# A minibinder on the helix and strand surface of HU

The binder covers a stretch of the DNA-binding protein HU, from Lactobacillaceae, that runs along a helix and onto a neighbouring strand. The helix has a largely nonpolar middle and an acidic far end, and arginines flank the strand.

Target sequence: MKEKTTKKEIVKMVAKHAEVSQSTSQQVIDALFDCIGEELAAGRDVELRRFGTFVVHTNKTRVISDISGQPATVPEHRIAKYRCGTSMRAILNGTHEGITN

Starting binder, 78 residues: MSDDDDDMDAAQAIRLIKKIADKLIKKNPDKAPELQALADEGTEEVAENADSEDSKSIIWSIIIDVIIQLARVLEKSS

This is the structural model for those sequences.
Amino acid sequence: MKEKTTKKEIVKMVAKHAEVSQSTSQQVIDALFDCIGEELAAGRDVELRRFGTFVVHTNKTRVISDISGQPATVPEHRIAKYRCGTSMRAILNGTHEGITN
Amino acid sequence: MSDDDDDMDAAQAIRLIKKIADKLIKKNPDKAPELQALADEGTEEVAENADSEDSKSIIWSIIIDVIIQLARVLEKSS
Repeated sequence: MKEKTTKKEIVKMVAKHAEVSQSTSQQVIDALFDCIGEELAAGRDVELRRFGTFVVHTNKTRVISDISGQPATVPEHRIAKYRCGTSMRAILNGTHEGITN
Repeated sequence: MSDDDDDMDAAQAIRLIKKIADKLIKKNPDKAPELQALADEGTEEVAENADSEDSKSIIWSIIIDVIIQLARVLEKSS
């Protein structure tokens, strides 16, 4: 599977749905993702109903083996994960509560 | 942390509406009164529906409507 949908393609889809120019669509989408990023940086999860939740997770310090088999330390760091919600699982598996209702 | 500490549906929706509007106002200061009014109306509507049995679906519809209306204000150019 090599197919993916890019941000540019999402901008076009949103522009069509909202009946606005692609420039307006991009401006709103940029604002939305900037706001989501700010919430995550503040350590808050972001719940988007019918889509799912972006969750901030802290990975603890651990030791791994490098290419040479020598110990290497990966320090503690934060990541963001997506957690699929009930509505999205239904969409993916063909049980409809559609995003658009 | 629990979902109760972060009553995310209504409180987060209000934060997102305000933050999105603020970012759009900064880039479009000439439209600030219209953008602010839409944000204020949207946050009030979210608050009014926070305790309903259908609140999650209603709040999501409010967010989508607010985002669309903000985009339409930007599209008018005046």

All structures and binding outcomes here are computed, and none is measured. Each variant is compared with the reference, meaning the best design so far, beginning with the starting binder.

## The strand and the loop beyond it

The Q12M/A71V variant is predicted to associate far less readily than the reference, and it has no reliable bound structure. In the reference, binder Q12 in helix 1 hydrogen-bonds to the backbone of target D45 and rests on V46, while binder A71 in helix 3 grazes target V20, T24 and V28. Methionine cannot donate that bond and valine may crowd the helix, so either could be responsible.

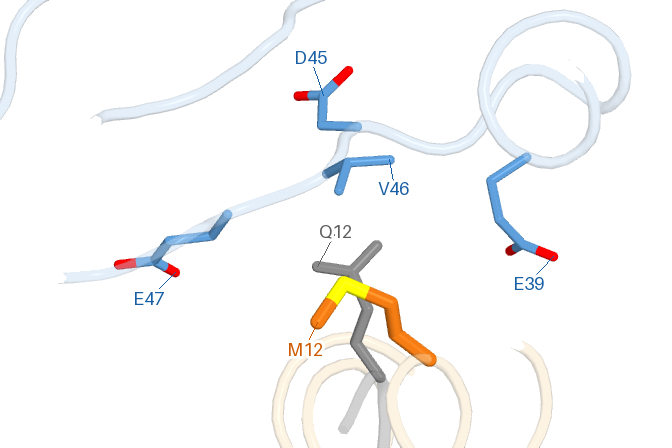
Q12M beside target E39, D45, V46 and E47, with the old side chain gray, the new one orange and the target's residues blue. The close-ups each come from a single predicted structure, whose polar contacts are dashed; the discussion ignores those that don't recur across predictions.

If M1S/S57R is introduced, the prediction is a large improvement. Binder position 1 makes no lasting contact with either side chain. In helix 3, S57 made none either, but R57 lies against target R49, and binder E75 also settles against target T24. Despite their like charges, arginines can stack their flat guanidinium groups, which may explain the gain. Both substitutions enter the reference.

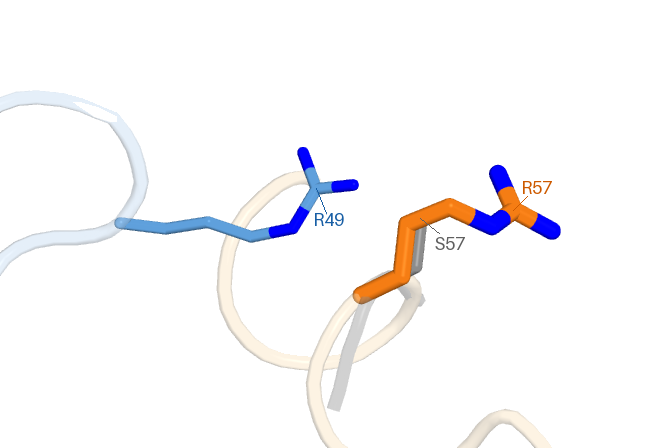
S57R beside target R49, with the old binder laid onto the new pose.

With D3T/R57M in place, the modelled binder holds the target far more loosely. Binder position 3 stays clear of the target. M57 lies against target R50 instead of R49, and binder E75 loses its packing on target T24. This supports a role for the R49 contact, although D3T also removes a charge.

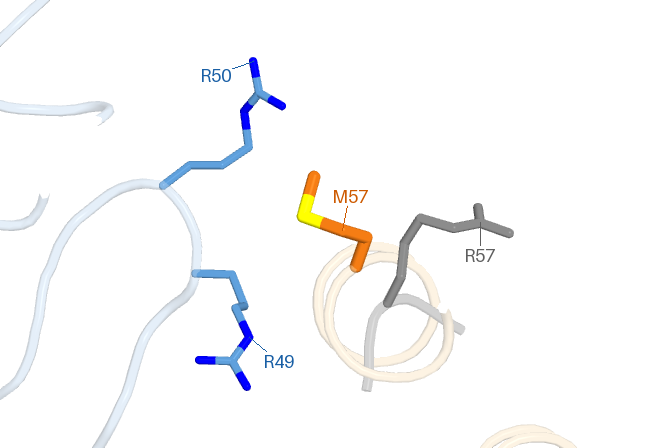
R57M with target R49 and R50.

## The two ends of the target helix

The M8R/K19F/E75W variant is expected to associate far less readily, and its placement is uncertain. Binder M8 had no stable contact, but K19 in helix 1 formed salt bridges with target E38 and E39. Binder E75 in helix 3 hydrogen-bonded to target S21, including its backbone, and to T24. Tryptophan cannot accept those bonds as a carboxylate does, which is a plausible cause among several.

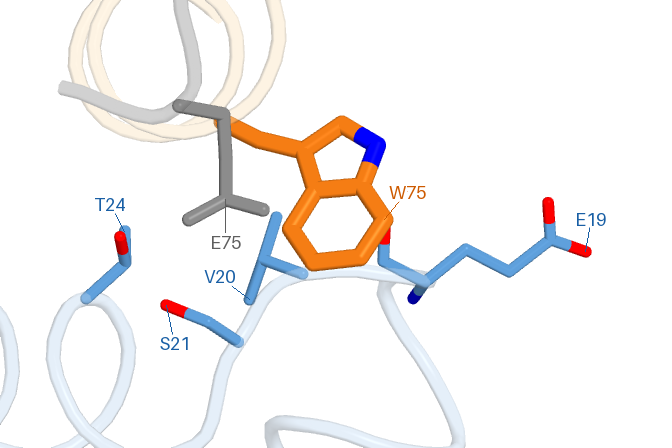
E75W with target E19, V20, S21 and T24.

Introducing S2N/D6A/E75D improves predicted binding. Binder D75 keeps the hydrogen bonds to target S21 and T24 with a shorter side chain. In the binder's N-terminal loop, N2 makes no lasting contact, while A6 brushes target E47. Removing an acid near that glutamate may ease repulsion, though the credit cannot be divided. All three substitutions are carried forward.

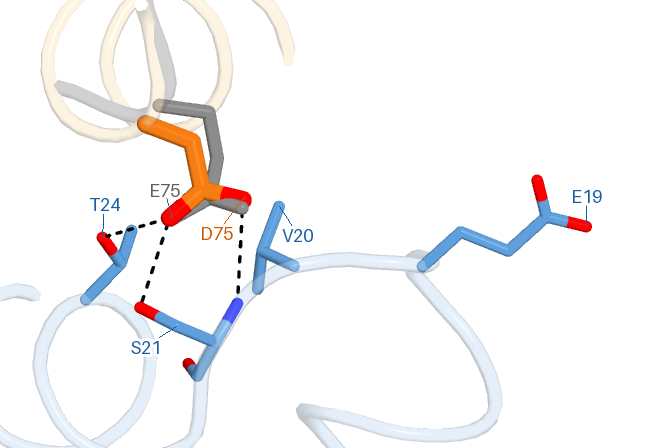
E75D with target E19, V20, S21 and T24.

## The nonpolar middle

Once L16A/K19R is made, computed binding is far looser. Binder R19 retains the salt bridges to target E38 and E39, but A16 in helix 1 only grazes target C35, where leucine packed. Binder I20, K23 and L24 also lose contacts with target L32, C35 and A31 respectively. A cavity at 16, extra bulk at 19, or both may unseat the helix.

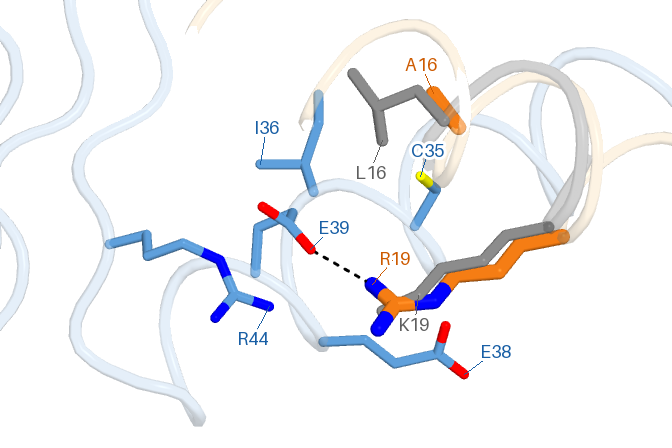
K19R and L16A with target C35, I36, E38, E39 and R44.

The L24I/N28S/A71I variant is predicted to bind far less readily, with no dependable bound structure. Binder L24 in helix 1 covered target Q27, V28 and A31, and binder N28 in the following loop hydrogen-bonded to Q27. Isoleucine branches closer to the backbone than leucine, and serine may not reach Q27. This is also the second setback involving a larger residue at binder position 71.

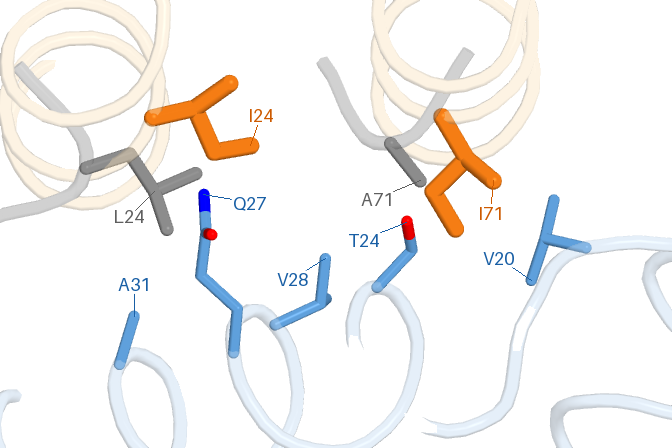
A71I and L24I with target V20, T24, Q27, V28 and A31.

For A6Q/L24V/L74F, the computed verdict is a large impairment, and the binder cannot be placed with confidence. Binder A6 only skimmed target E47, whereas L24 and, from helix 3, L74 both leaned on the target helix around Q27. Valine shortens the reach of position 24, and phenylalanine may be too bulky for the spot L74 occupied against target T24 and Q27.

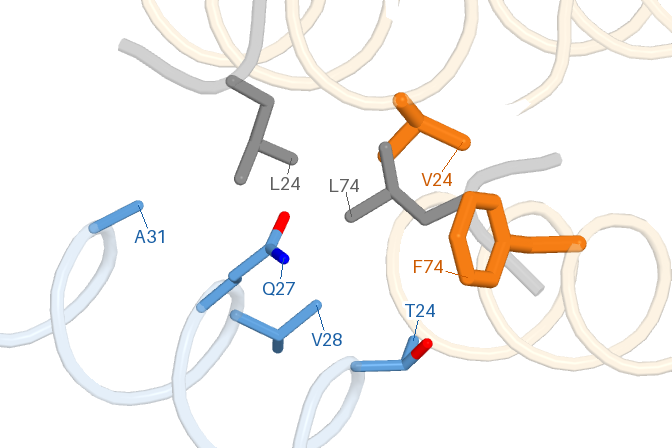
L74F and L24V with target T24, Q27, V28 and A31.

With I20T/L74M, the binder is expected to hold far more loosely. Binder I20 in helix 1 packed against target L32 and C35, but the smaller, more polar threonine makes only glancing contact. Binder M74 extends to target V28, and binder D5 gains a hydrogen bond to target S87. These additions apparently cannot replace the lost nonpolar packing, and M74 may itself be a burden.

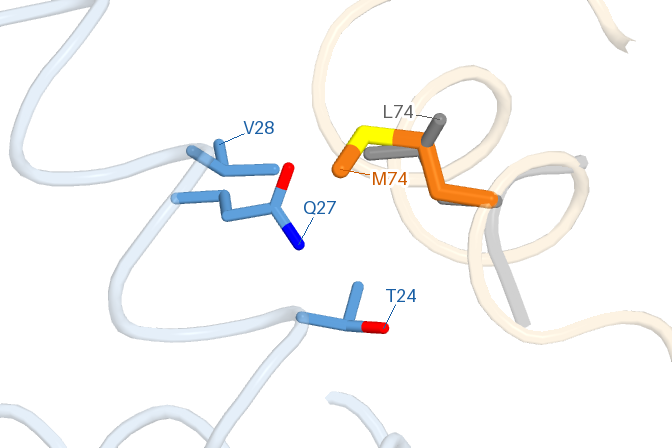
L74M with target T24, Q27 and V28.

The R15Q/K23H/L24S variant associates far less readily in the prediction, which finds no convincing placement. In the reference, binder R15 and K23 in helix 1 form salt bridges with target E39 and E38 respectively. Glutamine and mostly neutral histidine give up those charges, while serine strips the nonpolar bulk from binder position 24. Any of these losses could matter.

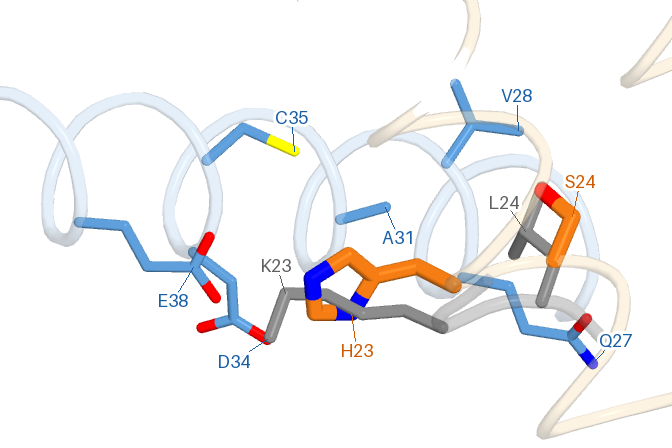
K23H and L24S with target Q27, V28, A31, D34, C35 and E38.

If D4L/L16H is introduced, predicted binding suffers greatly and the bound arrangement becomes doubtful. Binder D4 in the N-terminal loop hydrogen-bonded to target T86, which a leucine side chain cannot do. Binder L16 lay against target C35, and burying a polar histidine ring there is probably costly.

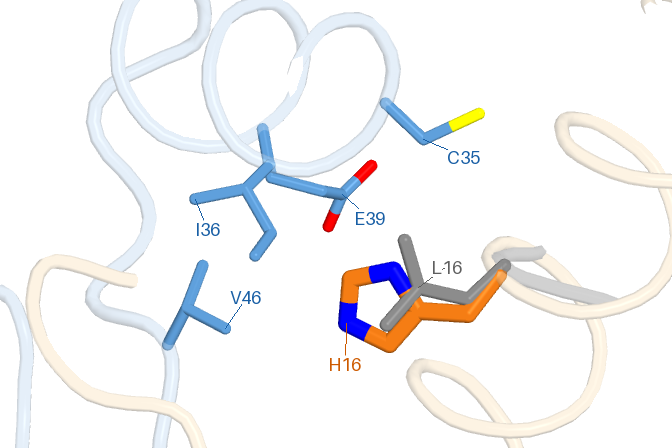
L16H with target C35, I36, E39 and V46, the variant laid onto the earlier design's pose.

## The acidic patch

With K23N/W60Y in place, the modelled complex is far looser. Binder K23 stretched across target A31, D34 and C35 and paired with E38, whereas asparagine reaches only A31. In helix 3, binder W60 covered target L48 and R49, but the smaller tyrosine keeps only R49. Both positions lose coverage, so both may contribute.

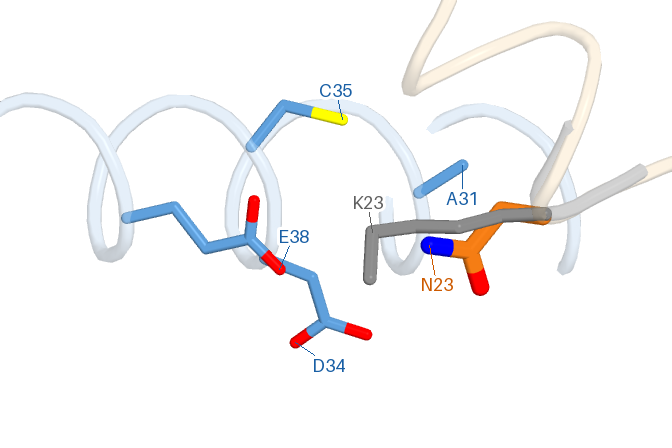
K23N with target A31, D34, C35 and E38.

The M8Y/R15N variant is predicted to associate far less readily. Binder Y8 trades light contact with the target strand for packing on R44 and a hydrogen bond to the D45 backbone. Binder N15 hydrogen-bonds to target E39 but loses the salt bridge and the packing on E39 and R44. Arginine's reach and charge seem worth its proximity to the like-charged R44, though Y8 could share the blame.

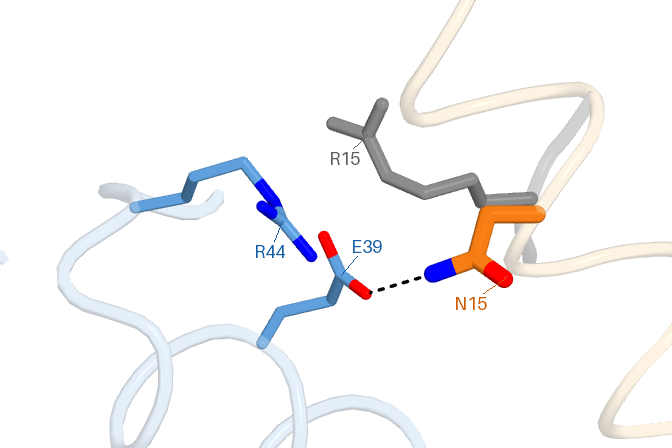
R15N with target E39 and R44.

## Along the helix and out to the edges

Introducing K19G/L74V gives a predicted improvement. Binder G19 gives up the salt bridges to target E38 and E39 and just grazes C35. Binder V74 keeps target T24 but releases Q27, and binder D75 loses its packing on target S21. These lost contacts do not explain the gain. Smaller side chains may let the helices seat better, which would fit the setbacks involving F19, R19, F74 and M74. Both substitutions join the reference.

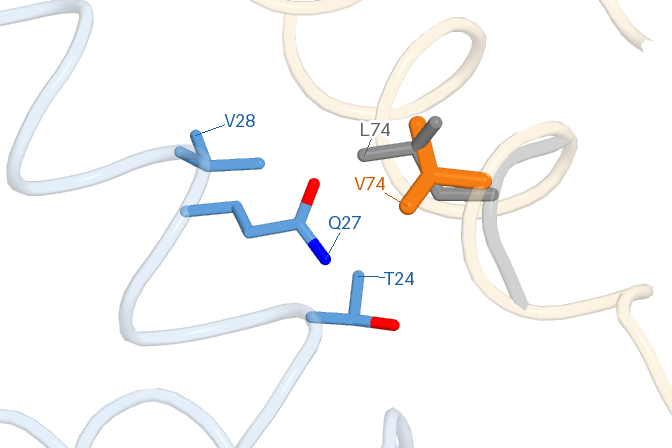
L74V with target T24, Q27 and V28.

Once A6V/N28A/D75E is made, the binder is expected to bind more loosely. Binder E75 still hydrogen-bonds to target S21 and T24, and binder L16 gains contact with target C35. However, binder V6 leaves target E47, binder D7 loses its backbone hydrogen bond to E47, and binder A28 cannot bond to target Q27. These losses at the edges may account for the decline.

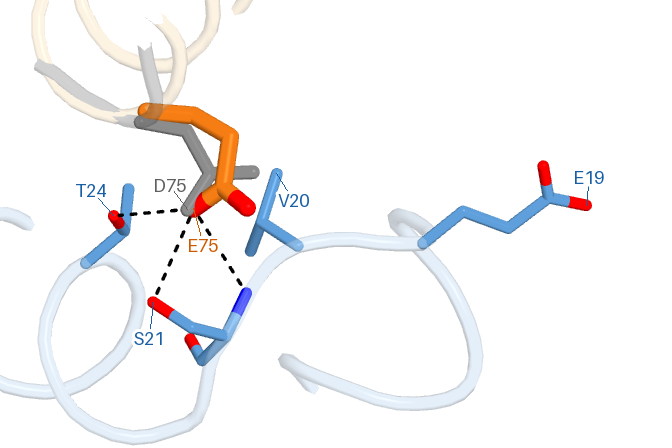
D75E with target E19, V20, S21 and T24.

The D4P/L16M variant is predicted to associate about as readily as the reference, which stays unchanged. Binder P4 loses contact with target T86, and binder M16 rests on target C35 where leucine rested on L32. Unless the two effects cancel, the T86 contact is dispensable and methionine is an adequate nonpolar stand-in for leucine.

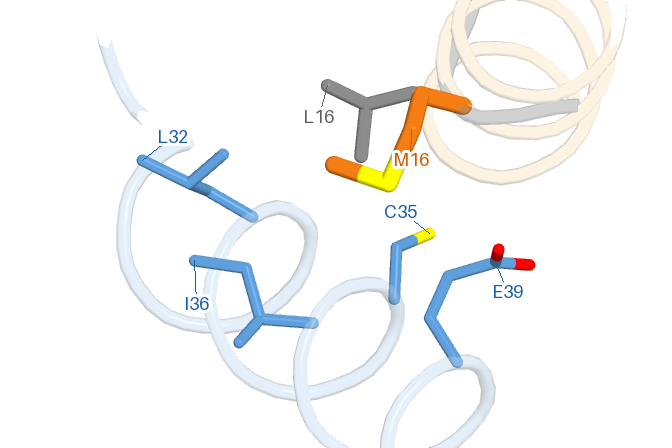
L16M with target L32, C35, I36 and E39.

If D7L/K23R/R57W is introduced, predicted binding is impaired. Binder R23 adds a salt bridge to target D34, and binder W57 still lies against target R49. Binder L7 also touches R49 but loses aspartate's salt bridge to it and the backbone hydrogen bond to target E47. Binder I20 slips off target C35 as well. The extra charge pair apparently does not offset these losses.

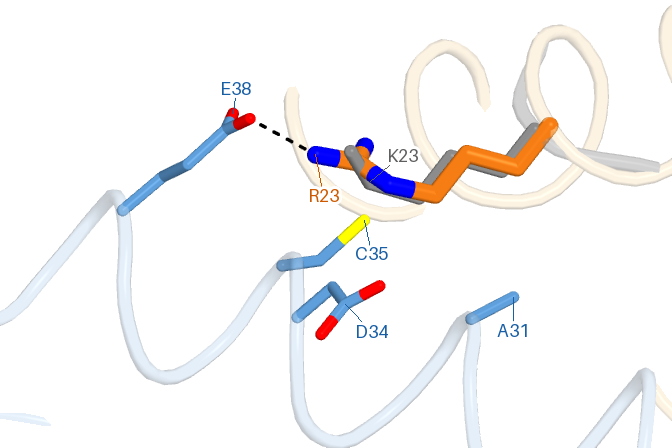
K23R with target A31, D34, C35 and E38.

## The whole interface

The best design carries M1S/S2N/D6A/K19G/S57R/L74V/E75D. It is predicted to bind far better than the starting binder, with a confidently modelled interface.

Final binder: SNDDDADMDAAQAIRLIKGIADKLIKKNPDKAPELQALADEGTEEVAENADSEDSKRIIWSIIIDVIIQLARVVDKSS

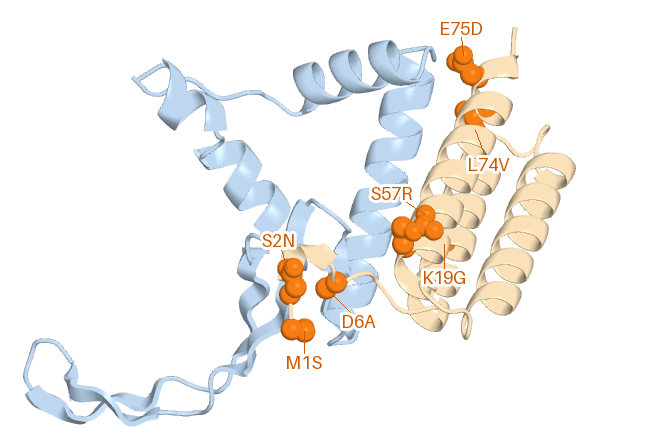
The final complex, with the target pale blue, the binder pale orange and the side chains that differ from the start as orange spheres.

Because the substitutions always come in groups, each position's preference is an inference. The predictions favor a nonpolar core of binder L16 (or methionine), I20 and L24 over target V28, A31, L32 and C35. Beside it, they favor long cations at binder 15 and 23, facing target E39 and E38, and small residues at binder 19, 71 and 74.

At the start of the target helix, they favor a binder carboxylate at 75, perhaps best as aspartate, to accept hydrogen bonds from target S21 and T24, with binder N28 bonding to target Q27. Along the strand, they favor binder Q12 at the target's D45 backbone, a small A6 beside target E47, and binder D7, R57 and W60 around target R49.

The changes to avoid, by these predictions, are shrinking the core or making it polar, shortening the cations at 15 and 23, and adding bulk at 19, 71 or 74. An added salt bridge is no guarantee of better predicted binding, especially when core packing slips.